# Shaping an antibody against a Streptomyces DUF7848 protein

The target was a DUF7848 domain-containing protein from Streptomyces, possibly just one domain of it. The site combined strands, nearby loops and helical surfaces, and the binder was an antibody Fv.

Target sequence: MPARSVWRFVNYTISHVSEAGVTWEIFCATFGCADSHIADRDKKCSEWAMRHTAKTDHELFRRACTDHARVTVSSLPTESPSAMPLDRA

Starting design: VH: EVQLQQSGAELVKAGASVKLSCPASGLTFTSPEMHWVKQRPEQGLEWIGRINPRNGNTKFDPKFQGKATITADTSSNTAYLQLSSLTSEDTAVYYCAREKDAGFAYWGQGTTLTVSS VL: DIQMTQSSSSFSVSLGDRVTITCKATEDIFDSLAWYQQKPGSAPRLLISGASTLQTGVPSRFSGSGSGKDYTLSITSLQTEDVATYYCQQTEESPYTFGGGTKLEIK

Predicted complex (target, then binder):
Amino acid sequence: MPARSVWRFVNYTISHVSEAGVTWEIFCATFGCADSHIADRDKKCSEWAMRHTAKTDHELFRRACTDHARVTVSSLPTESPSAMPLDRA
Amino acid sequence: EVQLQQSGAELVKAGASVKLSCPASGLTFTSPEMHWVKQRPEQGLEWIGRINPRNGNTKFDPKFQGKATITADTSSNTAYLQLSSLTSEDTAVYYCAREKDAGFAYWGQGTTLTVSS
Amino acid sequence: DIQMTQSSSSFSVSLGDRVTITCKATEDIFDSLAWYQQKPGSAPRLLISGASTLQTGVPSRFSGSGSGKDYTLSITSLQTEDVATYYCQQTEESPYTFGGGTKLEIK
């Protein structure tokens, strides 16, 4: 006889981690140039890149924008009994 | 807690080399680049250089070129500072730091290096 | 390279004072300036980035201002825990140079 199992619905919420903010980075893509800049706004990085070009004649840059997310898990009953359970303690 | 746990104090003879470590742990909201900063008691803070661990690219203050080497081991999430041909001028506290939003938001506790003659 | 000058190496101050620490760059740094507090035996603590952005957990009595080559850190009501050395740093262009530091001392 198979054992009965008890399961619970698990709700996941994903949200932006506001205390980490958004980080903007820009990297000179010219070979051998290791210069880069980091700022809290895209415009600051773009302006830095233009100043870097004025100084060096380097023209190609790689941009990165980074934020963070938090997943919050709740083991309370779900609003839908058909929700697929992930885990039960 | 502390995300940058630097290696312990070093006492090293002049002329030798030393390699200081900065393992990073825990979740960080920072650029992956690791910076190194020197502090002598009477000279304040001096930026040595940085490494981008993604590609190994480094940048140094010209004053430290030939003196300092910065490396990283991505498998252990650790950056290293190697100082060569040690002299009394190299006696200092050395910090590793990580940048967030154009500021060094996270610092190791510092490693004291003493160079003896 | 961009040099950073803090004109005063120390200030004698009283509790409750408004204190202003200045930092001058040799070139325009376009607000790419950080302020740090350091107490003896401890690593520096970031107070302000981007010339005026107060870091999380830093008391609101600290503020940063300035532009171009000239920047200031202000403390509006000095507390005993504010006795420390303060450094500016430019992050516009490597090498990311620091100012020489300004030490606050209570009268």
């Amino acid at each position: 006889m198979p054992a009965r199992s008890v399961w619970r619905f698990v709700n996941y919420t994903i949200s932006h981690v506001s205390e980490a903010g958004v980080t903007w980075e820009i990297f000179c893509a010219t070979f051998g140039c290791a210069d880069s800049h980091i700022a809290d706004r895209d415009k600051k990085c773009s302006e830095w890149a233009m100043r870097h070009t004025a100084k060096t004649d380097h023209e190609l840059f790689r941009r990165a924008c980074t934020d963070h997310a938090r997943v919050t898990v709740s083991s309370l009953p779900t609003e839908s009994p058909s929700a697929m359970p992930l885990d039960r303690a | 807690e502390v995300q940058l746990q630097q290696s312990g104090a070093e006492l090293v003879k002049a002329g030798a080399s030393v390699k200081l470590s900065c393992p990073a742990s825990g979740l960080t909201f920072t650029s992956p680049e690791m910076h190194w900063v020197k502090q002598r008691p009477e000279q304040g803070l001096e930026w040595i250089g940085r490494i981008n661990p993604r590609n190994g690219n480094t940048k140094f203050d010209p004053k430290f070129q030939g003196k300092a080497t910065i490396t990283a081991d991505t498998s252990s999430n650790t950056a290293y500072l190697q100082l060569s041909s040690l002299t009394s001028e190299d006696t200092a506290v050395y910090y590793c730091a990580r940048e967030k939003d154009a500021g060094f938001a996270y610092w190791g506790q510092g490693t004291t290096l003493t160079v003896s003659s | 390279d961009i040099q950073m000058t803090q004109s005063s190496s120390s200030f004698s101050v009283s509790l409750g004072d408004r204190v202003t620490i200045t930092c001058k760059a040799t070139e325009d740094i376009f607000d790419s300036l950080a302020w740090y507090q350091q107490k003896p035996g401890s690593a520096p603590r970031l107070l302000i980035s981007g010339a005026s952005t107060l870091q999380t957990g830093v008391p609101s009595r600290f503020s940063g201002s300035g532009s171009g080559k000239d920047y200031t850190l202000s403390i509006t009501s000095l507390q005993t825990e504010d006795v420390a050395t303060y450094y500016c740093q430019q992050t516009e262009e490597s090498p990311y140079t620091f100012g020489g530091g300004t030490k606050l001392e209570i009268k």

H: and L: mark the antibody's heavy and light chains, each numbered sequentially, and unprefixed residues belong to the target. All structures and binding outcomes here came from computation rather than experiment.

At the start, the heavy chain met strand residues Glu25, Ser36 and Ile38 and the loop at Ala34 and Asp35. The light chain reached His37 and the helical residues Trp48, Arg51 and Lys55.

## CDR-L1 and the heavy-chain loops

H:Glu99→Met + L:Phe30→Leu + L:Ser32→Gln scored far below the starting design. H:Glu99 had rested against Ile38 and L:Phe30 against Arg51, while L:Ser32 only grazed His37. Losing an aromatic ring beside arginine may have hurt, but the variant could not be placed reliably enough to tell.

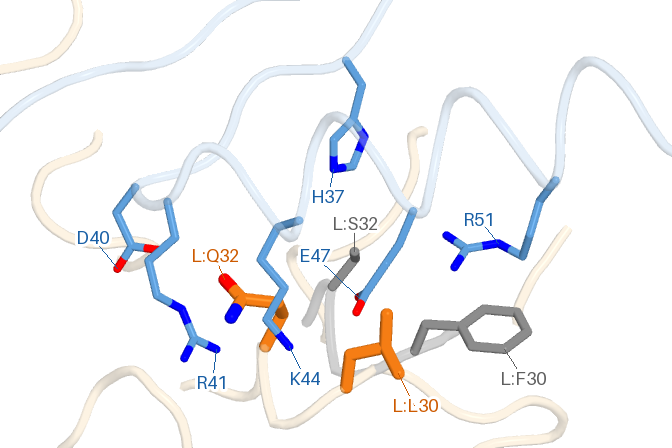
L:Phe30→Leu and L:Ser32→Gln near His37 and Arg51, with old side chains gray, new ones orange and target residues blue. Each close-up shows one of several predicted models, with close polar atoms joined by dashes; the text follows the consensus of the predictions, so the two can differ.

H:Ser31→Lys + L:Ser32→Leu was a poorer predicted binder than the start. H:Ser31 had hydrogen-bonded to Glu25. Lysine could in principle pair with that acid, but no dependable binding geometry emerged, perhaps because one or both replacements needed too much room.

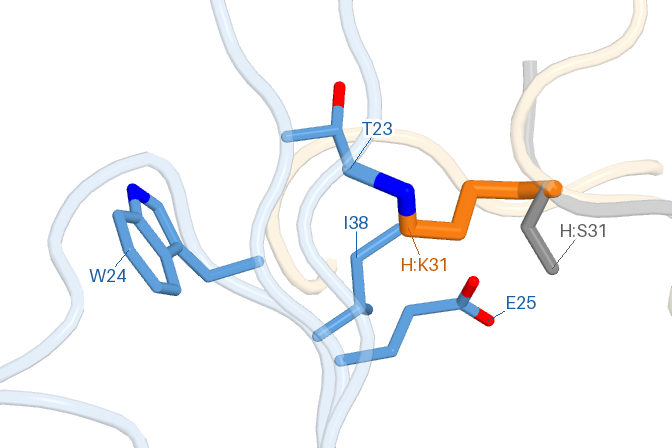
H:Ser31→Lys beside Thr23 and Glu25.

H:Asp101→Trp + L:Phe30→Asp + L:Asp31→Trp was predicted to be severely damaging. H:Asp101 had brushed Thr23 and Asp40, and L:Asp31 had brushed Lys44. With the new pose uncertain, tryptophan's bulk and the loss of the ring against Arg51 were both plausible causes.

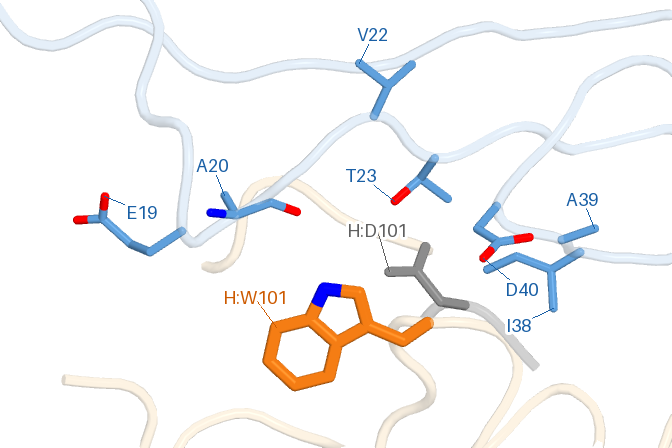
H:Asp101→Trp laid onto the earlier design's pose, near Thr23 and Asp40.

H:Thr30→Ser + H:Asp101→Tyr + L:Phe30→Tyr was expected to be a stronger binder and became the running best. Where aspartate had made little contact, H:Tyr101 hydrogen-bonded to the backbone of Ala20 and Gly21 and lay against Gly21. L:Tyr30 kept a ring on Arg51, and heavy position 30 still had no steady partner. The new backbone bonds offered the likeliest explanation, though no substitution was tested alone.

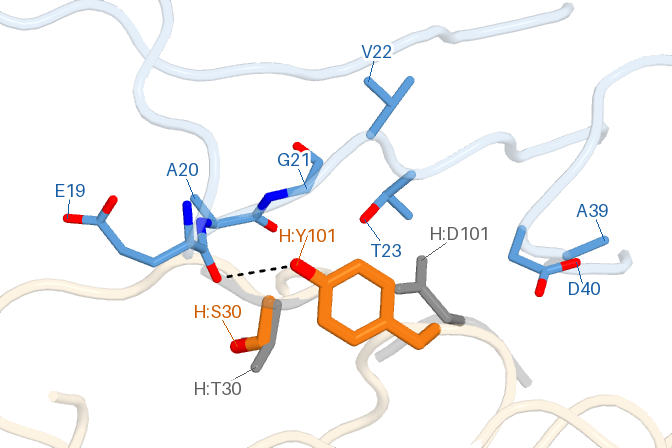
H:Asp101→Tyr and H:Thr30→Ser, with Ala20, Gly21 and Thr23.

## Around Ala20 and Ser36

H:Phe29→His + H:Arg50→Ala + H:Lys59→Arg + L:Tyr96→His scored below the running best. H:His29 preserved the packing on Ala20 and His68, but H:Ala50 lost arginine's hydrogen bonds to Ser36 and the Ala34 backbone. H:Arg59 lacked lysine's salt bridge to Asp35, and L:His96 missed the Ser36 backbone. These polar losses probably outweighed a new contact between H:Ala102 and Ile38.

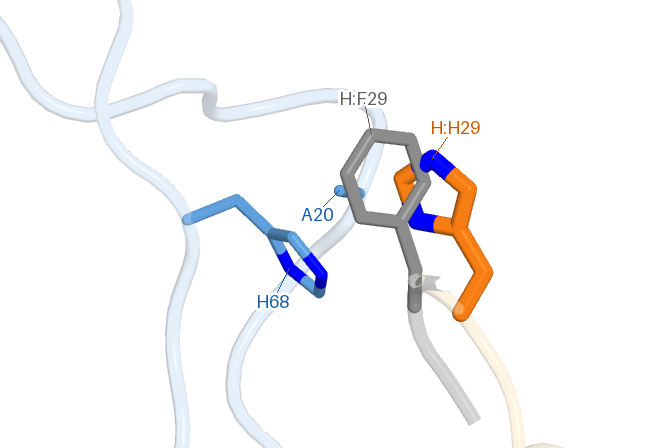
H:Phe29→His beside Ala20 and His68.

H:Lys100→Arg + L:Ser94→Tyr scored level with the running best and was not kept. Both original residues had made only glancing contact. H:Arg100 now hydrogen-bonded to the backbone of Glu19 and Ala20, while L:Tyr94 leaned on Asp35 and bonded to Ser36. The contacts did not explain the lack of improvement.

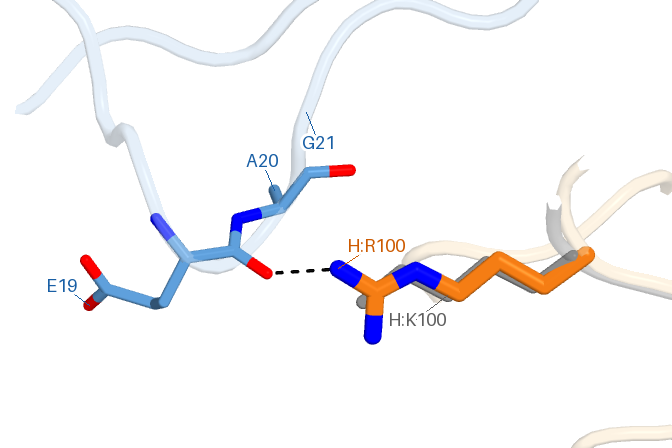
H:Lys100→Arg near Glu19, Ala20 and Gly21.

## The light-chain loops and CDR-H3

L:Tyr30→Phe + L:Asp31→Ser + L:Glu92→Ile + L:Tyr96→His was much less likely to bind, by the model. It removed the acids that paired with Lys44 and Arg51, along with the tyrosine that bonded to the Ser36 backbone. No reliable pose remained, consistent with this basic surface needing acidic partners.

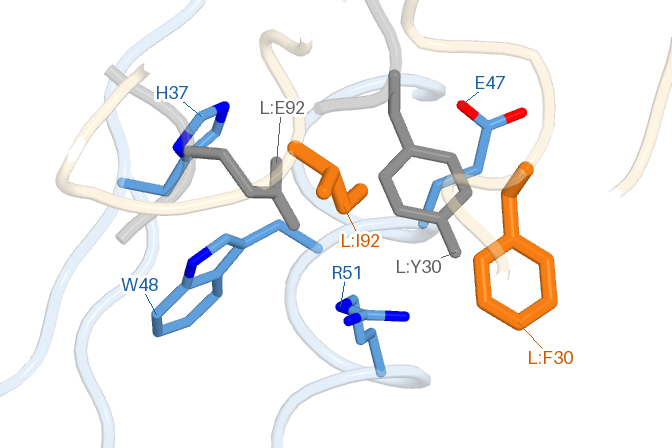
L:Glu92→Ile and L:Tyr30→Phe near Trp48 and Arg51.

H:Tyr101→Val + L:Ser94→Tyr was predicted to be advantageous and became the running best. H:Val101 traded the bonds to Ala20 and Gly21 for packing against Thr23, Ala39 and Asp40. L:Tyr94 again engaged Asp35 and Ser36, and the L:Glu92 backbone gained a bond to His37. Since L:Tyr94 had brought no net gain alongside H:Arg100, the compact valine may have made the difference.

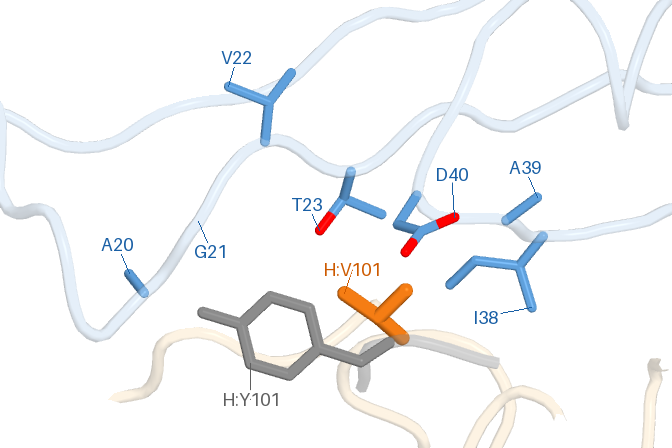
H:Tyr101→Val among Gly21, Thr23, Ala39 and Asp40.

H:Phe29→Leu + H:Lys59→Thr + L:Glu92→Arg was a far poorer predicted binder. H:Phe29 had nestled against Val17, Ala20 and His68, H:Lys59 had paired with Asp35, and L:Glu92 with Arg51. Lost salt bridges and repulsion from Arg51 were reasonable suspects, although the new complex was too uncertain to inspect.

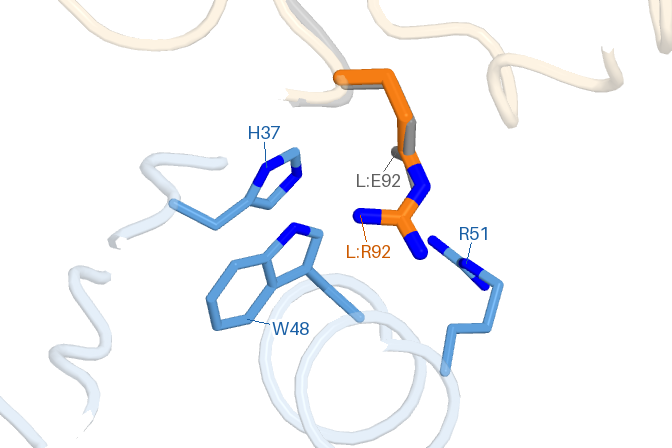
L:Glu92→Arg laid onto the earlier design's pose, beside His37, Trp48 and Arg51.

## The strand face at Glu25 and Ile38

H:Glu33→His + H:Pro53→Leu + H:Glu99→Pro + L:Glu93→Asn scored above the running best and replaced it. H:Glu33 had only skimmed Phe27 and Ser36, whereas histidine hydrogen-bonded to Glu25 and packed against Phe27. A ring that donates hydrogen bonds plausibly suited this acidic, aromatic patch, though its share of the gain was not isolated.

H:Pro99 kept the Ile38 contact, position 53 stayed unengaged, and L:Asn93 exchanged the Lys55 salt bridge for a hydrogen bond to Trp48. Meanwhile H:Phe29 lost its packing, and H:Ser30 settled against Thr23 and Thr66.

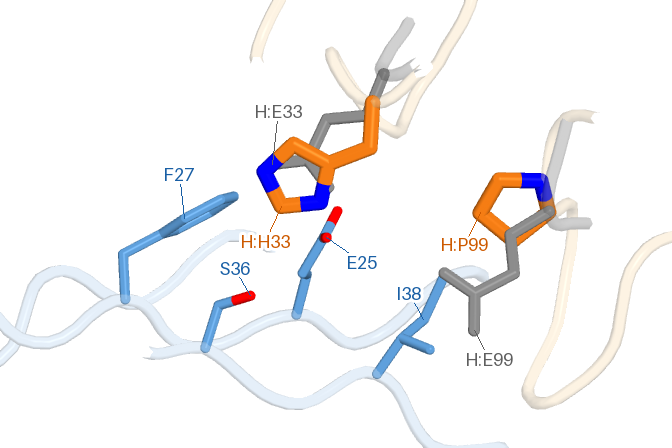
H:Glu33→His and H:Glu99→Pro, with Glu25, Phe27 and Ile38.

H:Ser31→Leu + H:Asn57→Ile + H:Pro99→Phe + H:Val101→Arg was expected to be a much weaker binder. Leucine could not replace serine's hydrogen bond to Glu25, and the bonds from H:His33 to Glu25 and H:Ser30 to Thr23 also vanished. H:Ile57 and H:Phe99 retained packing on Ala34 and Ile38 respectively, while H:Arg101 hardly engaged. Disruption of the CDR-H1 network seemed the likeliest cause.

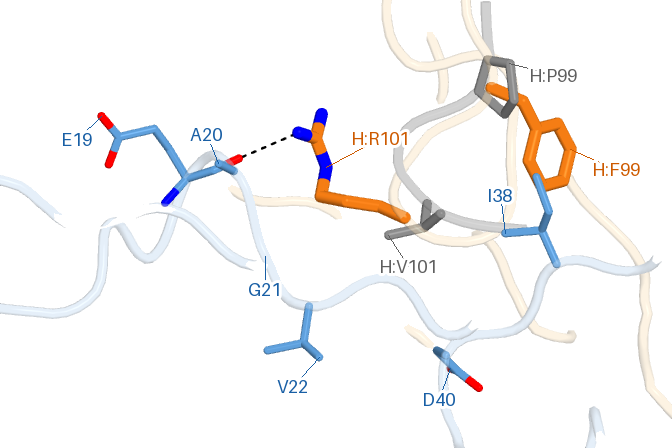
H:Val101→Arg and H:Pro99→Phe near Ala20, Ile38 and Asp40.

H:Ser30→Thr + L:Tyr30→Phe was predicted to be tolerated, leaving the running best unchanged. Threonine, which also carries a hydroxyl, kept serine's contacts with Thr23 and Thr66. L:Phe30 still lay on Arg51, suggesting that the ring mattered more than its hydroxyl. Its backbone bond to Lys44 disappeared, as did H:Lys100's bond to Glu19, at no evident cost.

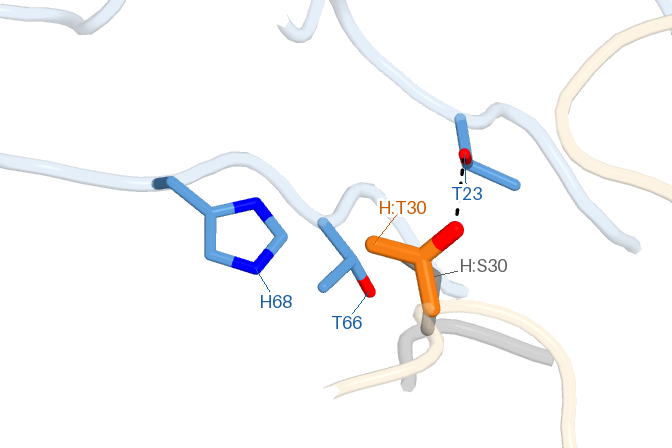
H:Ser30→Thr beside Thr23, Thr66 and His68.

H:Ser31→His + L:Thr53→Arg was less likely to bind, by the model. H:His31 rested on Thr23 instead of bonding to Glu25, and H:Ser30 and H:His33 again lost their hydrogen bonds. L:Arg53 touched Asp40 but gave up threonine's hydrogen bond without forming a salt bridge. The repeated CDR-H1 losses suggested that heavy position 31 had little room for anything larger than serine.

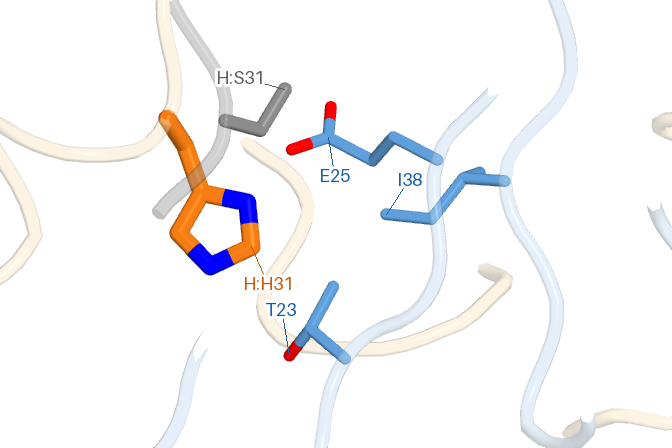
H:Ser31→His near Thr23, Glu25 and Ile38.

## CDR-L3 and the surroundings of Asp40

H:Val101→Pro + L:Gly50→Ser + L:Thr91→Phe + L:Tyr94→Asp was predicted to be damaging. L:Asp94 lost tyrosine's bond to Ser36 and put a negative charge near Asp35, probably causing repulsion. H:Pro101 packed against Thr23, Ala39 and Asp40, where valine by then sat loosely, but its neighbours lost contacts with Ala20, Thr23 and Ala39. Contacts at light positions 50 and 91 were unchanged.

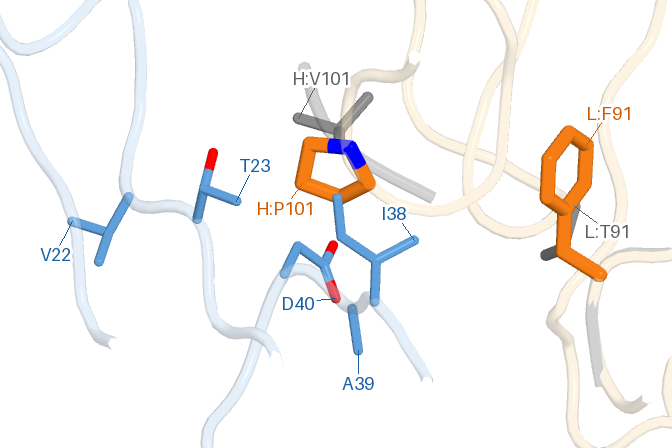
H:Val101→Pro and L:Thr91→Phe, with Thr23, Ala39 and Asp40.

H:Thr28→Met + H:Thr58→Leu + L:Asn93→Asp + L:Tyr94→Phe was a comparable predicted binder and was not carried forward. Both heavy-chain positions stayed peripheral. L:Asp93 swapped the Trp48 bond for a salt bridge to Lys55. L:Phe94 had no hydroxyl to offer Ser36, but H:Arg50 picked up that partner, so gains and losses may have balanced.

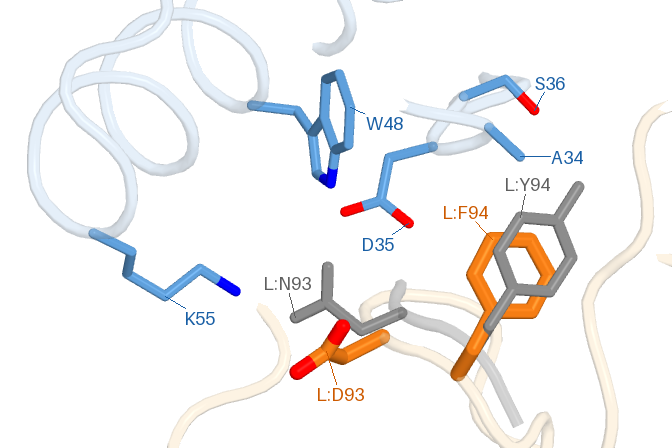
L:Tyr94→Phe and L:Asn93→Asp near Ser36, Trp48 and Lys55.

H:Leu27→Gln + H:Pro32→Ala + H:Val101→Phe scored about the same as the running best, which stayed in place. H:Phe101 spread across Ala20, Gly21, Val22 and Asp40, making fuller contact than valine. That gain was perhaps offset as H:Ala32 lost proline's contact with Phe27 and H:His33 let go of Glu25 and Phe27. Heavy position 27 had no steady contact either way.

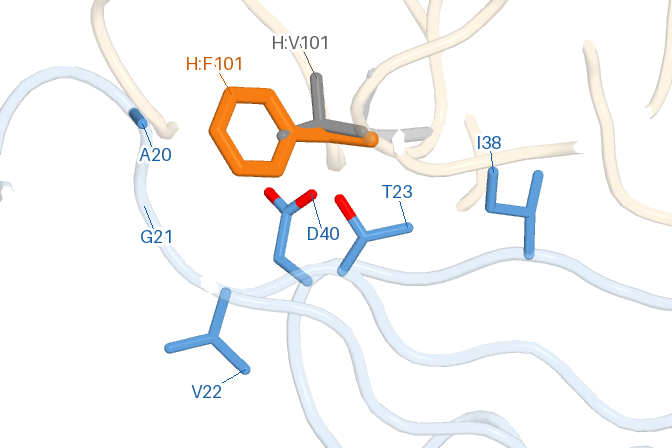
H:Val101→Phe among Ala20, Gly21, Val22 and Asp40.

## The whole interface

The best design overall was the variant that introduced H:His33. Relative to the start, it carried H:Thr30→Ser + H:Glu33→His + H:Pro53→Leu + H:Glu99→Pro + H:Asp101→Val + L:Phe30→Tyr + L:Glu93→Asn + L:Ser94→Tyr. It was a far better predicted binder, although confidence in its interface was only moderate and H:Arg54 sat close to the like-charged Arg62.

Final design: VH: EVQLQQSGAELVKAGASVKLSCPASGLTFSSPHMHWVKQRPEQGLEWIGRINLRNGNTKFDPKFQGKATITADTSSNTAYLQLSSLTSEDTAVYYCARPKVAGFAYWGQGTTLTVSS VL: DIQMTQSSSSFSVSLGDRVTITCKATEDIYDSLAWYQQKPGSAPRLLISGASTLQTGVPSRFSGSGSGKDYTLSITSLQTEDVATYYCQQTENYPYTFGGGTKLEIK

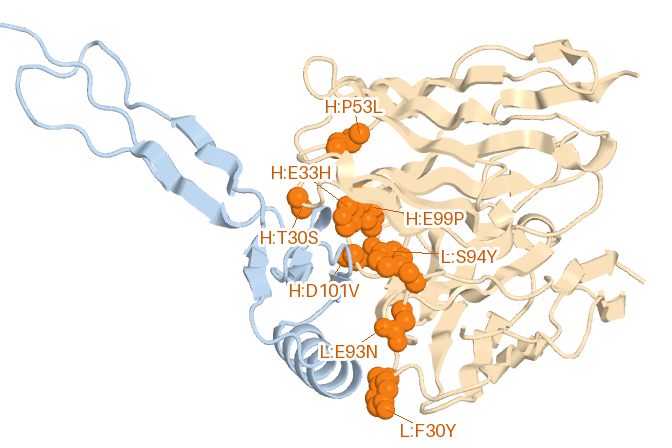
The final complex, with the target pale blue, the binder pale orange and side chains that differ from the start as orange spheres.

Because substitutions always came in groups, the preferences of individual positions remained inferences. On the strand face, the predictions favored small hydroxyl side chains at H:30 and H:31 for Thr23 and Glu25, and histidine at H:33 for Glu25 and Phe27. From Ala34 to Ser36, they favored basic H:Arg50 and H:Lys59, with an aromatic residue at L:94.

Along the basic helix, they favored a ring at L:30 and acids at L:31 and L:92, facing Lys44 and Arg51, while L:93 accepted asparagine or aspartate. Near Asp40, hydrogen-bonding L:Ser49 and L:Thr53 accompanied a hydrophobic valine or phenylalanine at H:101.

The predictions disfavored variants that enlarged H:Ser31 or L:Ser32, stripped the polar contacts around Ser36, placed an acid beside Asp35, or removed the ring or acid facing Arg51.